Q: Which surface of the target, 8-oxo-dGTP diphosphatase, does this antibody Fv cover?

The target sequence is: MSAQPQSQGRKHTEVAVGVLIRPADDALLLSTRPEGKAYAGFWEFPGGKIEAGETVEQALRRELQEELGITIAGAEVWKITEHDYPHALVRLHWCKVTAWSGEFEMREGQEMRWQQLPLDVTPVLPGAMPVLGWLAEERGTPYVAGSAA

The starting design is: VH: EVQLVESGGGLVQPGGSLRLSCAASGFTDDNPIMNWVRQAPGKGLEWVGEIIIVNEDPTTHYAESVKGRFTISRDDSKNSLYLQMNSLKTEDTAVYYCARDMFWGFLGGGGPSDEEPWGQGTTVTVSS VL: DIVMTQTPLSLSVTPGQPASISCKSSQSLEDDLGFNYLNWVLQKPGQSPQRLIYEASNRFSGVPDRFSGSGSGTDFTLKISRVEAEDVGVYYCMQSLILPTFGQGTKLEIK

Here is the predicted structure of the unmutated complex.
């Protein structure tokens, strides 16, 4: 009997994504994907893989420290989206983050910008468009800057 | 319905110039990436270049075989894509297609749009 | 540049029989989330290219389920479970990880 059928099986990936909301004005932090990656230059919310044994908050804390140099005070899982492909299952945990310490450092060579709705940065990863729609609905903002994908 | 229509092909001498156009209509989503792809007679497909809008400035990338000679631009007011070809060589003889991004997968928010056409192509012949 | 190598370059198939096309890349097409930026494109005789498969295994809308893609990393396969006359044409793999490049193409013919 094969002990490892997953050699051709699906990858299962959990991702923590940080929706950082600046308390003073509710601005959203977006940053670019760095050169050398797929969709380089596209704007996204920061985050990364949840490693074995981590909670969503632990993963997001680690990723934001690595990418941006900040230490978050906490993370609230707000929305979960799933992408179920034949070769992979990817689940994104969208977390609202409203408090942090430290100074932002662009440790991966990305740009970052604080954004109001509607956004004035482009292009935005289409996967972020539903999240922007939900945020606009929460705020009562008639935001239609791009199509939901 | 989604349409991409290339035009501007023709016969040109080596060393000459030509500008191709791609008119886009009917798209229902924002896809900021447009590509030029060519096919020489009897040969396979070759990516020529892409244009991406990042912030207010477009970003362009080119295949090594055309870098420095070809320039991609957009006119958003006319919903058109252009390929300016200078210092043409006989090996630039091909059918030229425009197309949206070949890949929109997970990072693009799910699967690609059903409306992912290539244009019909326009023929460029570089000959003495 | 990432070099894409297809085998075979030509394939002659009896209608109703399966077909299989291999595509190998000079470096991994897998990102840190496990997605593979490998796509398949078909150009039927006298037509513009059309998309078949994205991210190694996902069919575009309207593509019959007799087409399937598989593989990861550097080794990928397109299979047609039962070839039909309308499937004739040239099949290209194409990477979209960085600066897109195509394989040489595989011509599928009915014998």
């Amino acid at each position: 009997m094969s002990a490892q059928p997953q050699s051709q099986g699906r990858k299962h990936t959990e991702v923590a994504v940080g929706v950082l909301i600046r308390p003073a004005d509710d601005a959203l932090l977006l940053s670019t994907r760095p050169e050398g990656k797929a969709y380089a230059g596209f704007w996204e919310f920061p985050g990364g893989k949840i490693e074995a044994g981590e909670t969503v908050e632990q993963a997001l804390r680690r990723e934001l420290q690595e990418e941006l140099g900040i230490t978050i005070a906490g993370a609230e899982v707000w929305k979960i989206t799933e992408h179920d492909y034949p070769h992979a299952l990817v689940r994104l945990h969208w977390c609202k983050v409203t408090a942090w310490s430290g100074e932002f450092e662009m440790r991966e060579g990305q740009e970052m910008r604080w954004q109001q709705l509607p956004l004035d940065v482009t292009p935005v990863l289409p996967g972020a468009m539903p999240v922007l729609g939900w945020l606009a609905e929460e705020r009562g903002t008639p935001y239609v800057a791009g199509s939901a994908a | 319905e989604v349409q991409l229509v290339e035009s501007g092909g023709g016969l040109v001498q080596p060393g000459g110039s030509l500008r191709l156009s791609c008119a886009a209509s009917g798209f229902t989503d924002d896809n900021p990436i447009m590509n030029w792809v060519r096919q020489a007679p009897g040969k396979g497909l070759e990516w020529v270049g892409e244009i991406i809008i990042v912030n207010e400035d477009p970003t362009t990338h080119y295949a090594e075989s055309v870098k420095g000679r070809f320039t991609i631009s957009r006119d958003d007011s006319k919903n058109s894509l252009y390929l300016q070809m200078n210092s043409l060589k006989t090996e630039d003889t091909a059918v030229y297609y425009c197309a949206r991004d070949m890949f929109w997968g997970f990072l693009g928010g799910g699967g690609p749009s059903d409306e992912e056409p290539w244009g019909q192509g326009t023929t460029v012949t570089v000959s003495s | 540049d990432i070099v894409m190598t297809q085998t075979p370059l030509s394939l002659s198939v009896t209608p109703g029989q399966p077909a299989s096309i291999s595509c190998k890349s000079s470096q991994s097409l897998e990102d840190d989330l496990g997605f593979n930026y490998l796509n398949w494109v078909l150009q039927k005789p006298g037509q513009s290219p059309q998309r078949l498969i994205y991210e190694a295994s996902n069919r575009f809308s309207g593509v019959p389920d007799r087409f399937s893609g598989s593989g990861s990393g550097t080794d990928f396969t397109l299979k047609i479970s039962r070839v039909e006359a309308e499937d004739v044409g040239v099949y290209y793999c194409m990477q979209s990880l960085i600066l897109p490049t195509f394989g040489q193409g595989t011509k599928l013919e009915i014998k």

A: It covers the loop around Tyr39, the strands and turn from His83 to Leu92, and the stretch around Pro123. H: and L: mark the binder's heavy and light chains, and unprefixed residues are the target's. Numbering runs sequentially along each chain, not by an antibody scheme. All structures and binding changes here are computed predictions, unconfirmed by measurement.

Q: What does H:Val54→Thr do in CDR-H2?

A: It is predicted to be advantageous, and this design becomes the current lead. Valine rests against Gly41 and Pro123, while threonine keeps only Pro123. The mutation swaps a methyl for a hydroxyl at nearly the same size, but these contacts do not explain the gain.

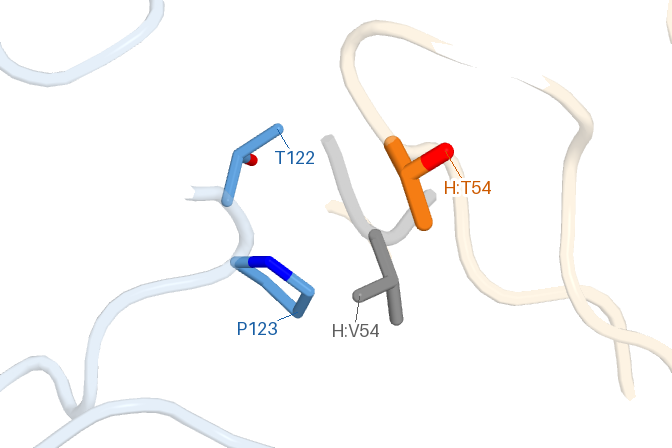
H:Val54→Thr near Thr122 and Pro123, with the old binder laid onto the new pose, the old side chain gray, the new one orange and target residues blue. Each close-up shows one of several predicted models, with close polar atoms joined by dashes; the text counts only contacts that most of the models share.

Q: What about H:Phe106→Pro and H:Gly108→Ala in CDR-H3, with L:Asp32→Glu in CDR-L1?

A: Predicted binding is stronger, and all three carry forward. Proline keeps phenylalanine's contacts with His83 and Tyr85 and trades Leu92 for Val90. Alanine, like glycine, only grazes the target. L:Asp32 merely brushes Lys37 and Lys49, whereas the longer glutamate forms a salt bridge with Arg33. That charge pair or a stiffer CDR-H3 may help, though their effects cannot be separated here.

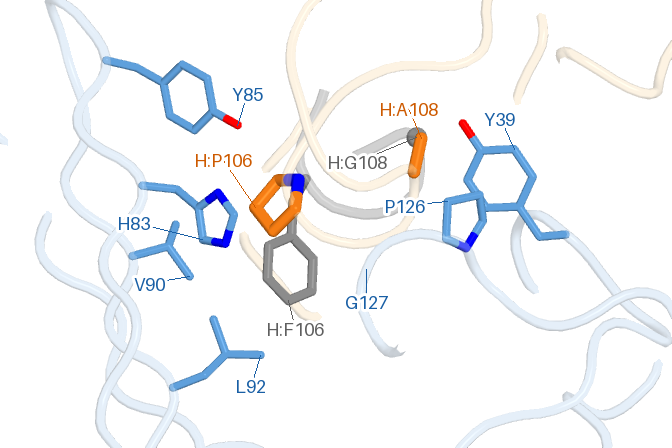
H:Phe106→Pro and H:Gly108→Ala, with Tyr39, His83, Tyr85, Val90 and Pro126.

Q: How does H:Trp104→Tyr fare in CDR-H3?

A: It ranks lower, so the current lead stands. Tryptophan lightly touches Tyr39, and the smaller tyrosine has no lasting contact. So faint an interaction hardly explains the drop.

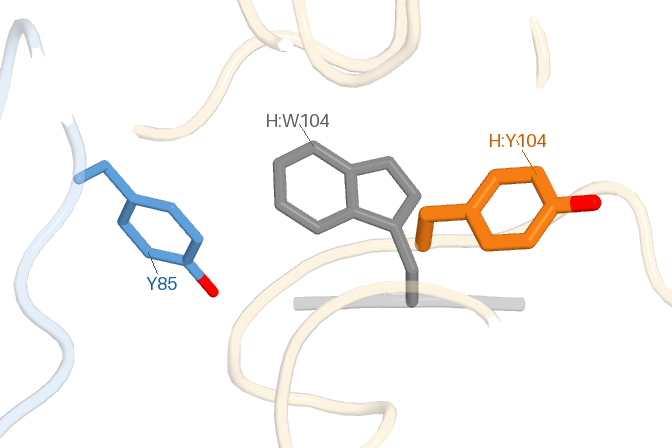
H:Trp104→Tyr, shown with Tyr85.

Q: And H:Thr54→Val together with H:Leu107→Gly?

A: The pair is predicted to diminish binding and is dropped. In CDR-H3, leucine lies against Arg33, Tyr39 and Leu125, and its backbone hydrogen-bonds to that of Gly127. Glycine only skims Tyr39 and Leu125. Valine loosens threonine's hold on Thr122 and Pro123, and the binder moves. Losing leucine's nonpolar bulk is a plausible cause, but either mutation could contribute.

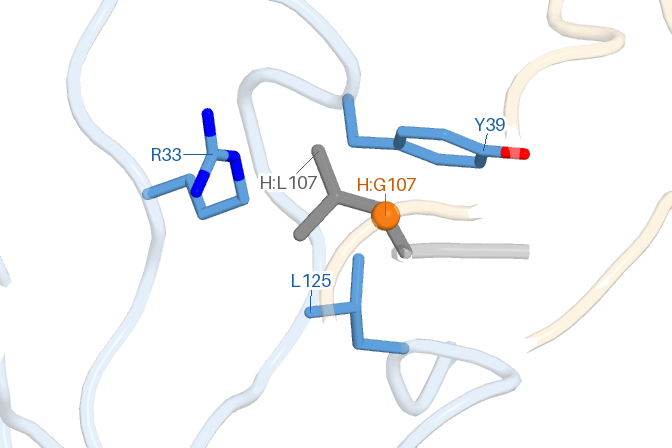
H:Leu107→Gly beside Arg33, Tyr39 and Leu125.

Q: What happens with H:Gly109→Lys in CDR-H3 and L:Leu97→Gln in CDR-L3?

A: This design is predicted to bind more weakly, and neither mutation is kept. Leucine sits against Ala38, while the polar glutamine, probably a poorer partner for a methyl group, hardly reaches it. Glycine's faint contacts with Pro126 and Gly127 give way to lysine's with His83. The binder also repositions, separating H:Phe103 from Tyr39 and H:Pro106 from His83.

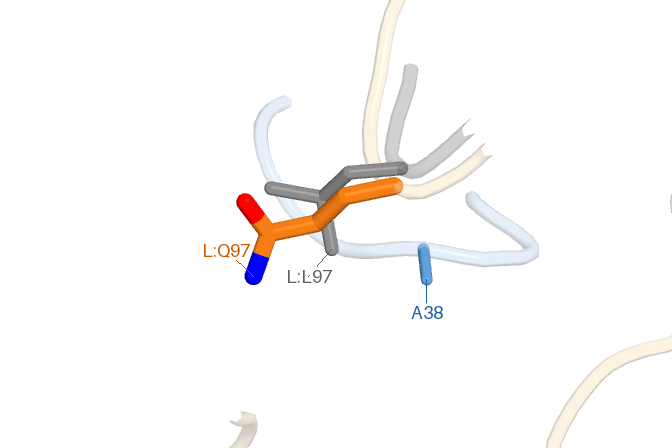
L:Leu97→Gln next to Ala38.

Q: How about H:Glu56→Gly in CDR-H2 with H:Phe103→Met in CDR-H3?

A: Together they are predicted to boost binding, giving a new current lead. H:56 stays marginal to the interface, and methionine keeps Tyr39 while giving up phenylalanine's Phe42 and Pro126. The gain may lie elsewhere: H:Thr54 leaves Thr122, settles against Val124 and Pro126, and hydrogen-bonds to the Val124 backbone. A flexible glycine nearby, or removal of the ring from Pro126, could allow this.

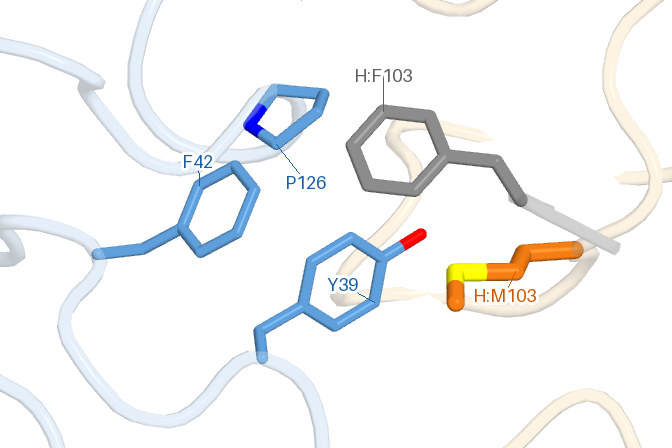
H:Phe103→Met among Tyr39, Phe42 and Pro126.

Q: What if H:Thr54→Val and H:Pro106→Phe restore two starting residues?

A: Predicted binding is weaker, so threonine and proline stay. Phenylalanine retains proline's partners and adds Leu92 and a backbone hydrogen bond to Tyr85. Valine, however, has no hydroxyl to bond with Val124, and in the altered pose H:Leu107 loses its bond to Gly127. These losses seem to outweigh the additions.

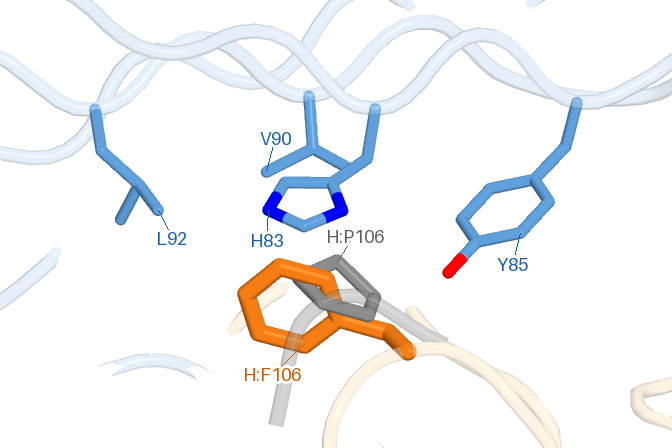
H:Pro106→Phe with His83, Tyr85, Val90 and Leu92.

Q: And H:Pro106→Phe alongside H:Thr59→Met in CDR-H2 and L:Asn58→Thr in CDR-L2?

A: That design ranks far lower and is set aside. Methionine turns a glancing contact with Pro123 into a firm one, but phenylalanine exchanges Tyr85 and Val90 for Leu92. L:Asn58 lies against Pro86 and His87 and bonds to the His87 backbone, whereas threonine only brushes Tyr85. The binder shifts and H:Thr54 loses Val124, so the damage appears spread across several loops.

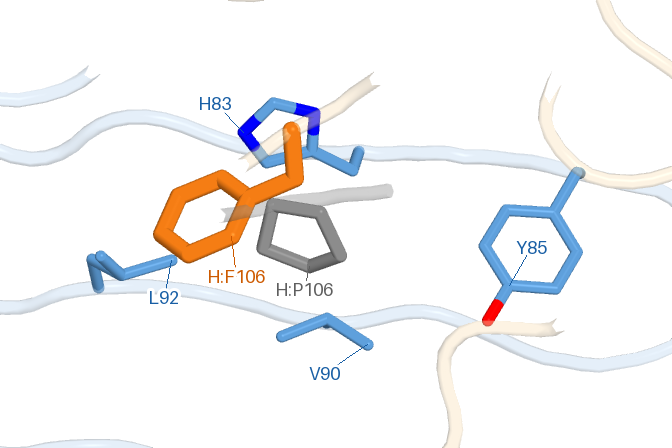
H:Pro106→Phe in this combination, near His83, Tyr85, Val90 and Leu92.

Q: What does H:Ala108→Leu do alone?

A: It is predicted to be tolerated, with binding about unchanged, and the current lead keeps alanine. Leucine rests on Tyr39 and Pro126, which alanine only grazes, and L:Ser57 gains a hydrogen bond to His87. There is apparently room for bulk here, but little reward.

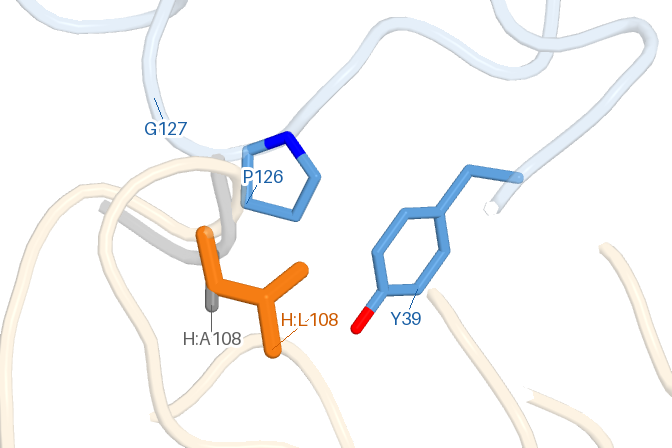
H:Ala108→Leu beside Tyr39, Pro126 and Gly127.

Q: How do H:Thr54→Met and H:Met103→Phe fare?

A: They are predicted to be severely damaging and are not kept. Either residue at H:103 contacts Tyr39. H:Met54 covers threonine's partners Val124, Pro126 and Met129, plus Pro123, but lacks the hydrogen bond, and neighbouring H:Asn55 loses its backbone bond to Thr122. This suggests that nonpolar contact does not replace the polar fit.

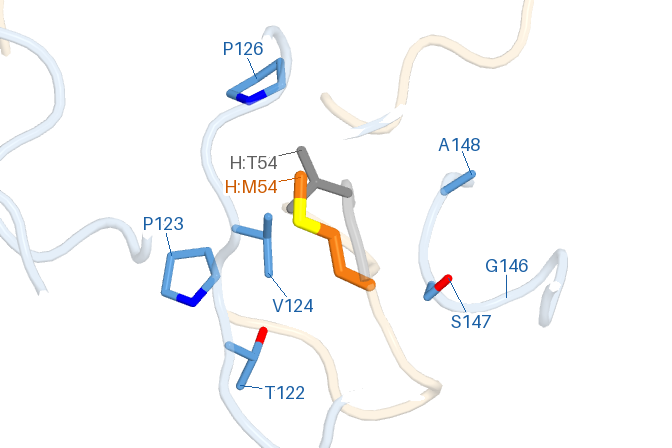
H:Thr54→Met near Thr122, Pro123, Val124 and Pro126.

Q: What about H:Thr54→Val by itself?

A: Predicted binding is much weaker, and threonine stays. Valine loses the Val124 hydrogen bond and only skims Thr122 and Pro123. The binder moves, breaking the bonds from H:Asn55 to Val121 and Thr122. Because the mutation is isolated and the two side chains are so alike in shape, the hydroxyl is very likely what matters.

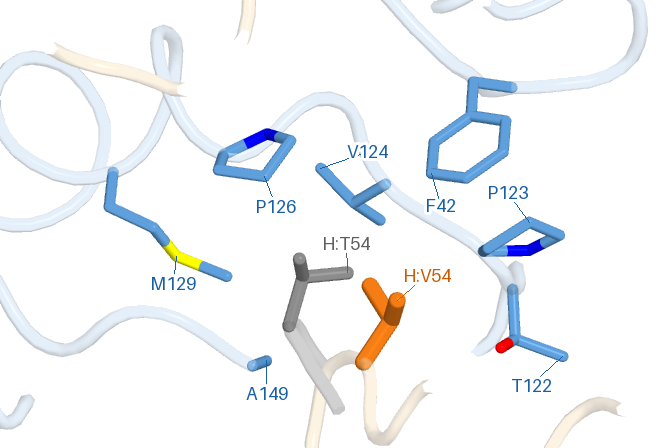
H:Thr54→Val with Thr122, Pro123, Val124, Pro126 and Met129.

Q: And H:Thr54→Trp, with H:Gly111→Val in CDR-H3?

A: The design ranks far below the current lead and is discarded. Tryptophan spreads from Thr122 to Pro126 and onto Met129, and valine presses on Tyr85, which glycine scarcely meets. Yet the Val124 hydrogen bond disappears, as do those from H:Asn55 to Val121 and Thr122. The large ring may keep CDR-H2 from lying close along the target's backbone.

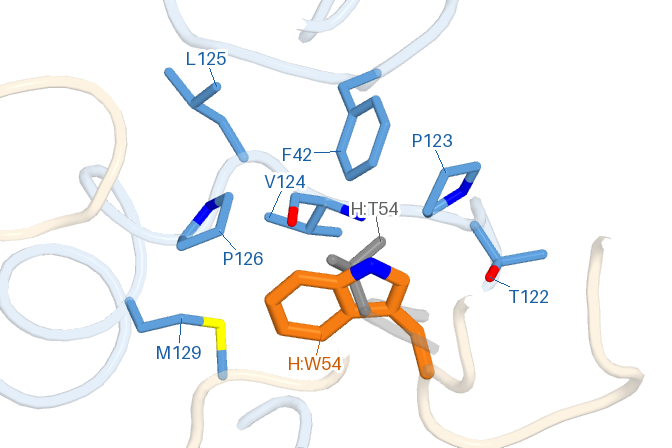
H:Thr54→Trp near Phe42, Thr122 to Pro126, and Met129, with the old binder laid onto the new pose.

Q: What comes of pairing H:Thr54→Val with H:Leu107→Met?

A: It is predicted to bind far more weakly, leaving the current lead in place. Valine again lets go of Val124, and the binder is displaced. Methionine keeps Tyr39 but loses leucine's Arg33, Leu125 and Gly127 interactions. Since valine alone causes a large drop, methionine's own cost is unknown.

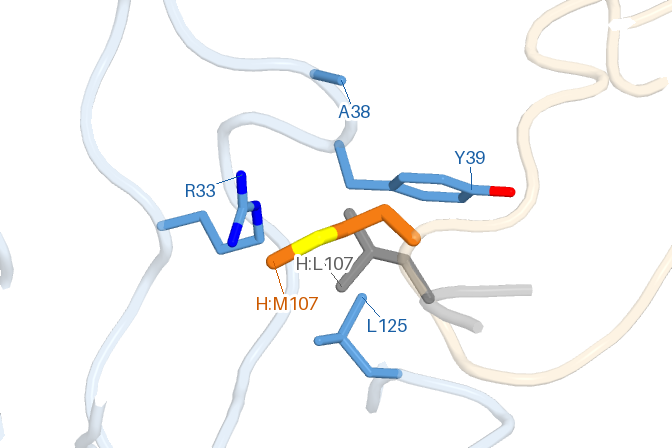
H:Leu107→Met among Arg33, Ala38, Tyr39 and Leu125.

Q: How about H:Trp104→Tyr with L:Asn58→Val?

A: This design ranks higher and becomes the current lead. Neither residue at H:104 holds a stable contact. Valine keeps asparagine's Pro86 and His87 contacts without its hydrogen bond, while L:Glu55 now meets His87 and bonds to it. The tyrosine mutation ranks lower alone in an earlier background, so a nonpolar valine beside Pro86 seems the likelier contributor, though it is not isolated.

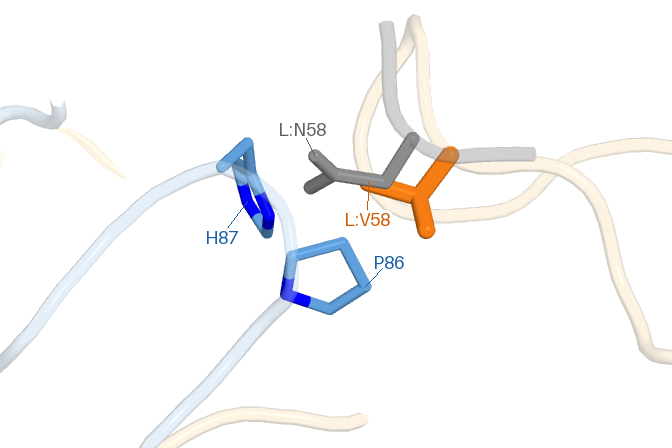
L:Asn58→Val beside Pro86 and His87.

Q: What does L:Tyr37→Met do in CDR-L1?

A: It is predicted to diminish binding, so tyrosine remains. The ring lies against Ala38 and Tyr39, whereas methionine finds no steady partner, and H:Gly105 loses its backbone hydrogen bond to Tyr85. A flat, rigid ring probably supports this target loop better than a flexible chain.

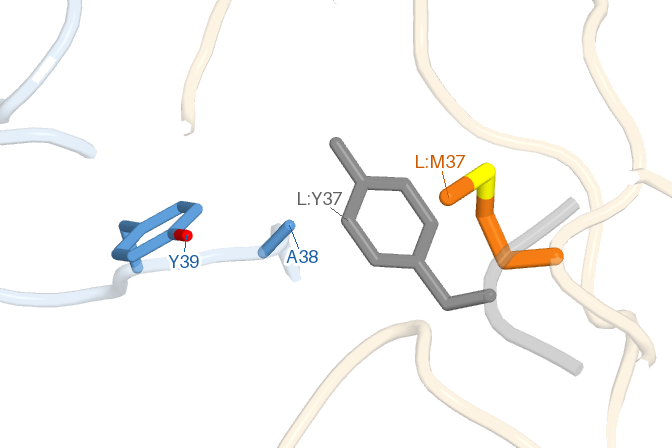
L:Tyr37→Met with Ala38 and Tyr39.

Q: What about H:Asn55→Phe in CDR-H2, H:Gly111→Ser in CDR-H3 and L:Pro100→Thr in CDR-L3?

A: The set is predicted to be advantageous, and all three join the current lead. Asparagine bonds to the Val121 backbone and touches Thr122 and Val124. Phenylalanine gives up that bond but nestles among Leu119, Val124, Leu132 and Tyr143, its backbone bonding to Thr122. Neither the serine nor the threonine engages the target, so filling this hydrophobic patch is the most plausible explanation, although indirect effects remain possible.

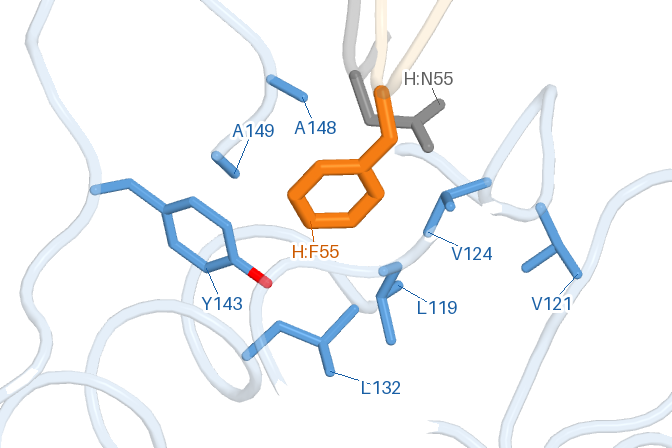
H:Asn55→Phe among Leu119, Val121, Val124, Leu132 and Tyr143.

Q: And H:Gly105→Phe and H:Ala108→Thr in CDR-H3, with L:Leu33→Ile in CDR-L1?

A: Predicted binding is weaker, and none is adopted. Phenylalanine keeps glycine's backbone bond to Tyr85 and adds side-chain contact there. Threonine sits closer to Tyr39 and Pro126 than alanine does, and isoleucine trades leucine's Lys49 for Thr13 and Val90. But the binder shifts and H:Thr54 loses its Val124 bond, so the local gains may come at the expense of CDR-H2.

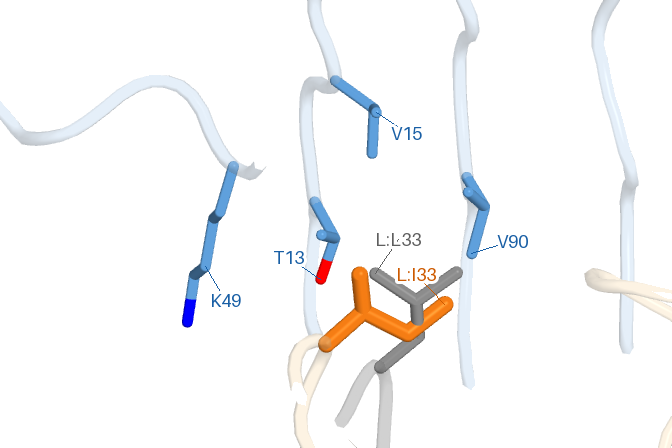
L:Leu33→Ile near Thr13, Val15, Lys49 and Val90.

Q: Which design is best overall?

A: The current lead, which ranks far above the start and has a confidently predicted interface. It carries H:Val54→Thr, H:Asn55→Phe, H:Glu56→Gly, H:Phe103→Met, H:Trp104→Tyr, H:Phe106→Pro, H:Gly108→Ala, H:Gly111→Ser, L:Asp32→Glu, L:Asn58→Val and L:Pro100→Thr.

Its sequence is: VH: EVQLVESGGGLVQPGGSLRLSCAASGFTDDNPIMNWVRQAPGKGLEWVGEIIITFGDPTTHYAESVKGRFTISRDDSKNSLYLQMNSLKTEDTAVYYCARDMMYGPLAGGSPSDEEPWGQGTTVTVSS VL: DIVMTQTPLSLSVTPGQPASISCKSSQSLEDELGFNYLNWVLQKPGQSPQRLIYEASVRFSGVPDRFSGSGSGTDFTLKISRVEAEDVGVYYCMQSLILTTFGQGTKLEIK

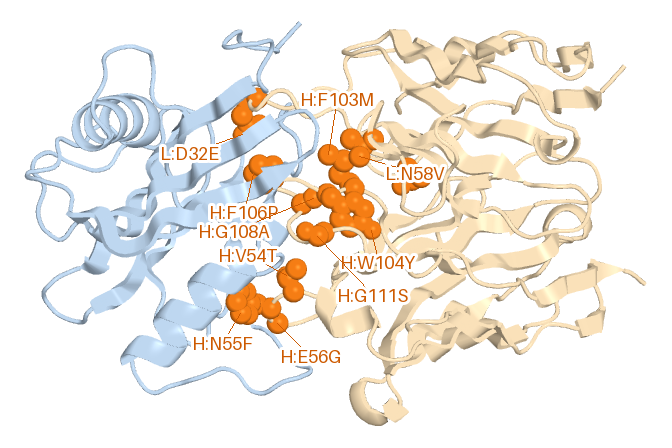
The whole final complex, with the target pale blue, the binder pale orange and side chains that differ from the start as orange spheres.

Q: So what does this target want from a binder?

A: The predictions most clearly favor threonine at H:54, a small side chain whose hydroxyl reaches the Val124 backbone. A single mutation also supports an aromatic ring at L:37, against Ala38 and Tyr39.

Other preferences come from combined mutations and are less certain. The predictions favor phenylalanine at H:55 in the patch around Leu119 and Leu132, compact proline at H:106 against His83 and Val90, and leucine at H:107 between Arg33, Tyr39 and Leu125. On the light chain, they favor glutamate at L:32 to pair with Arg33, valine at L:58 beside Pro86, and leucine at L:97 against Ala38.

They disfavor nonpolar or bulky replacements at H:54 and combinations that pull CDR-H2 off the target's backbone. Extra bulk at H:108 brings no clear predicted benefit, and designs that add contact while giving up the Val124 hydrogen bond consistently rank lower.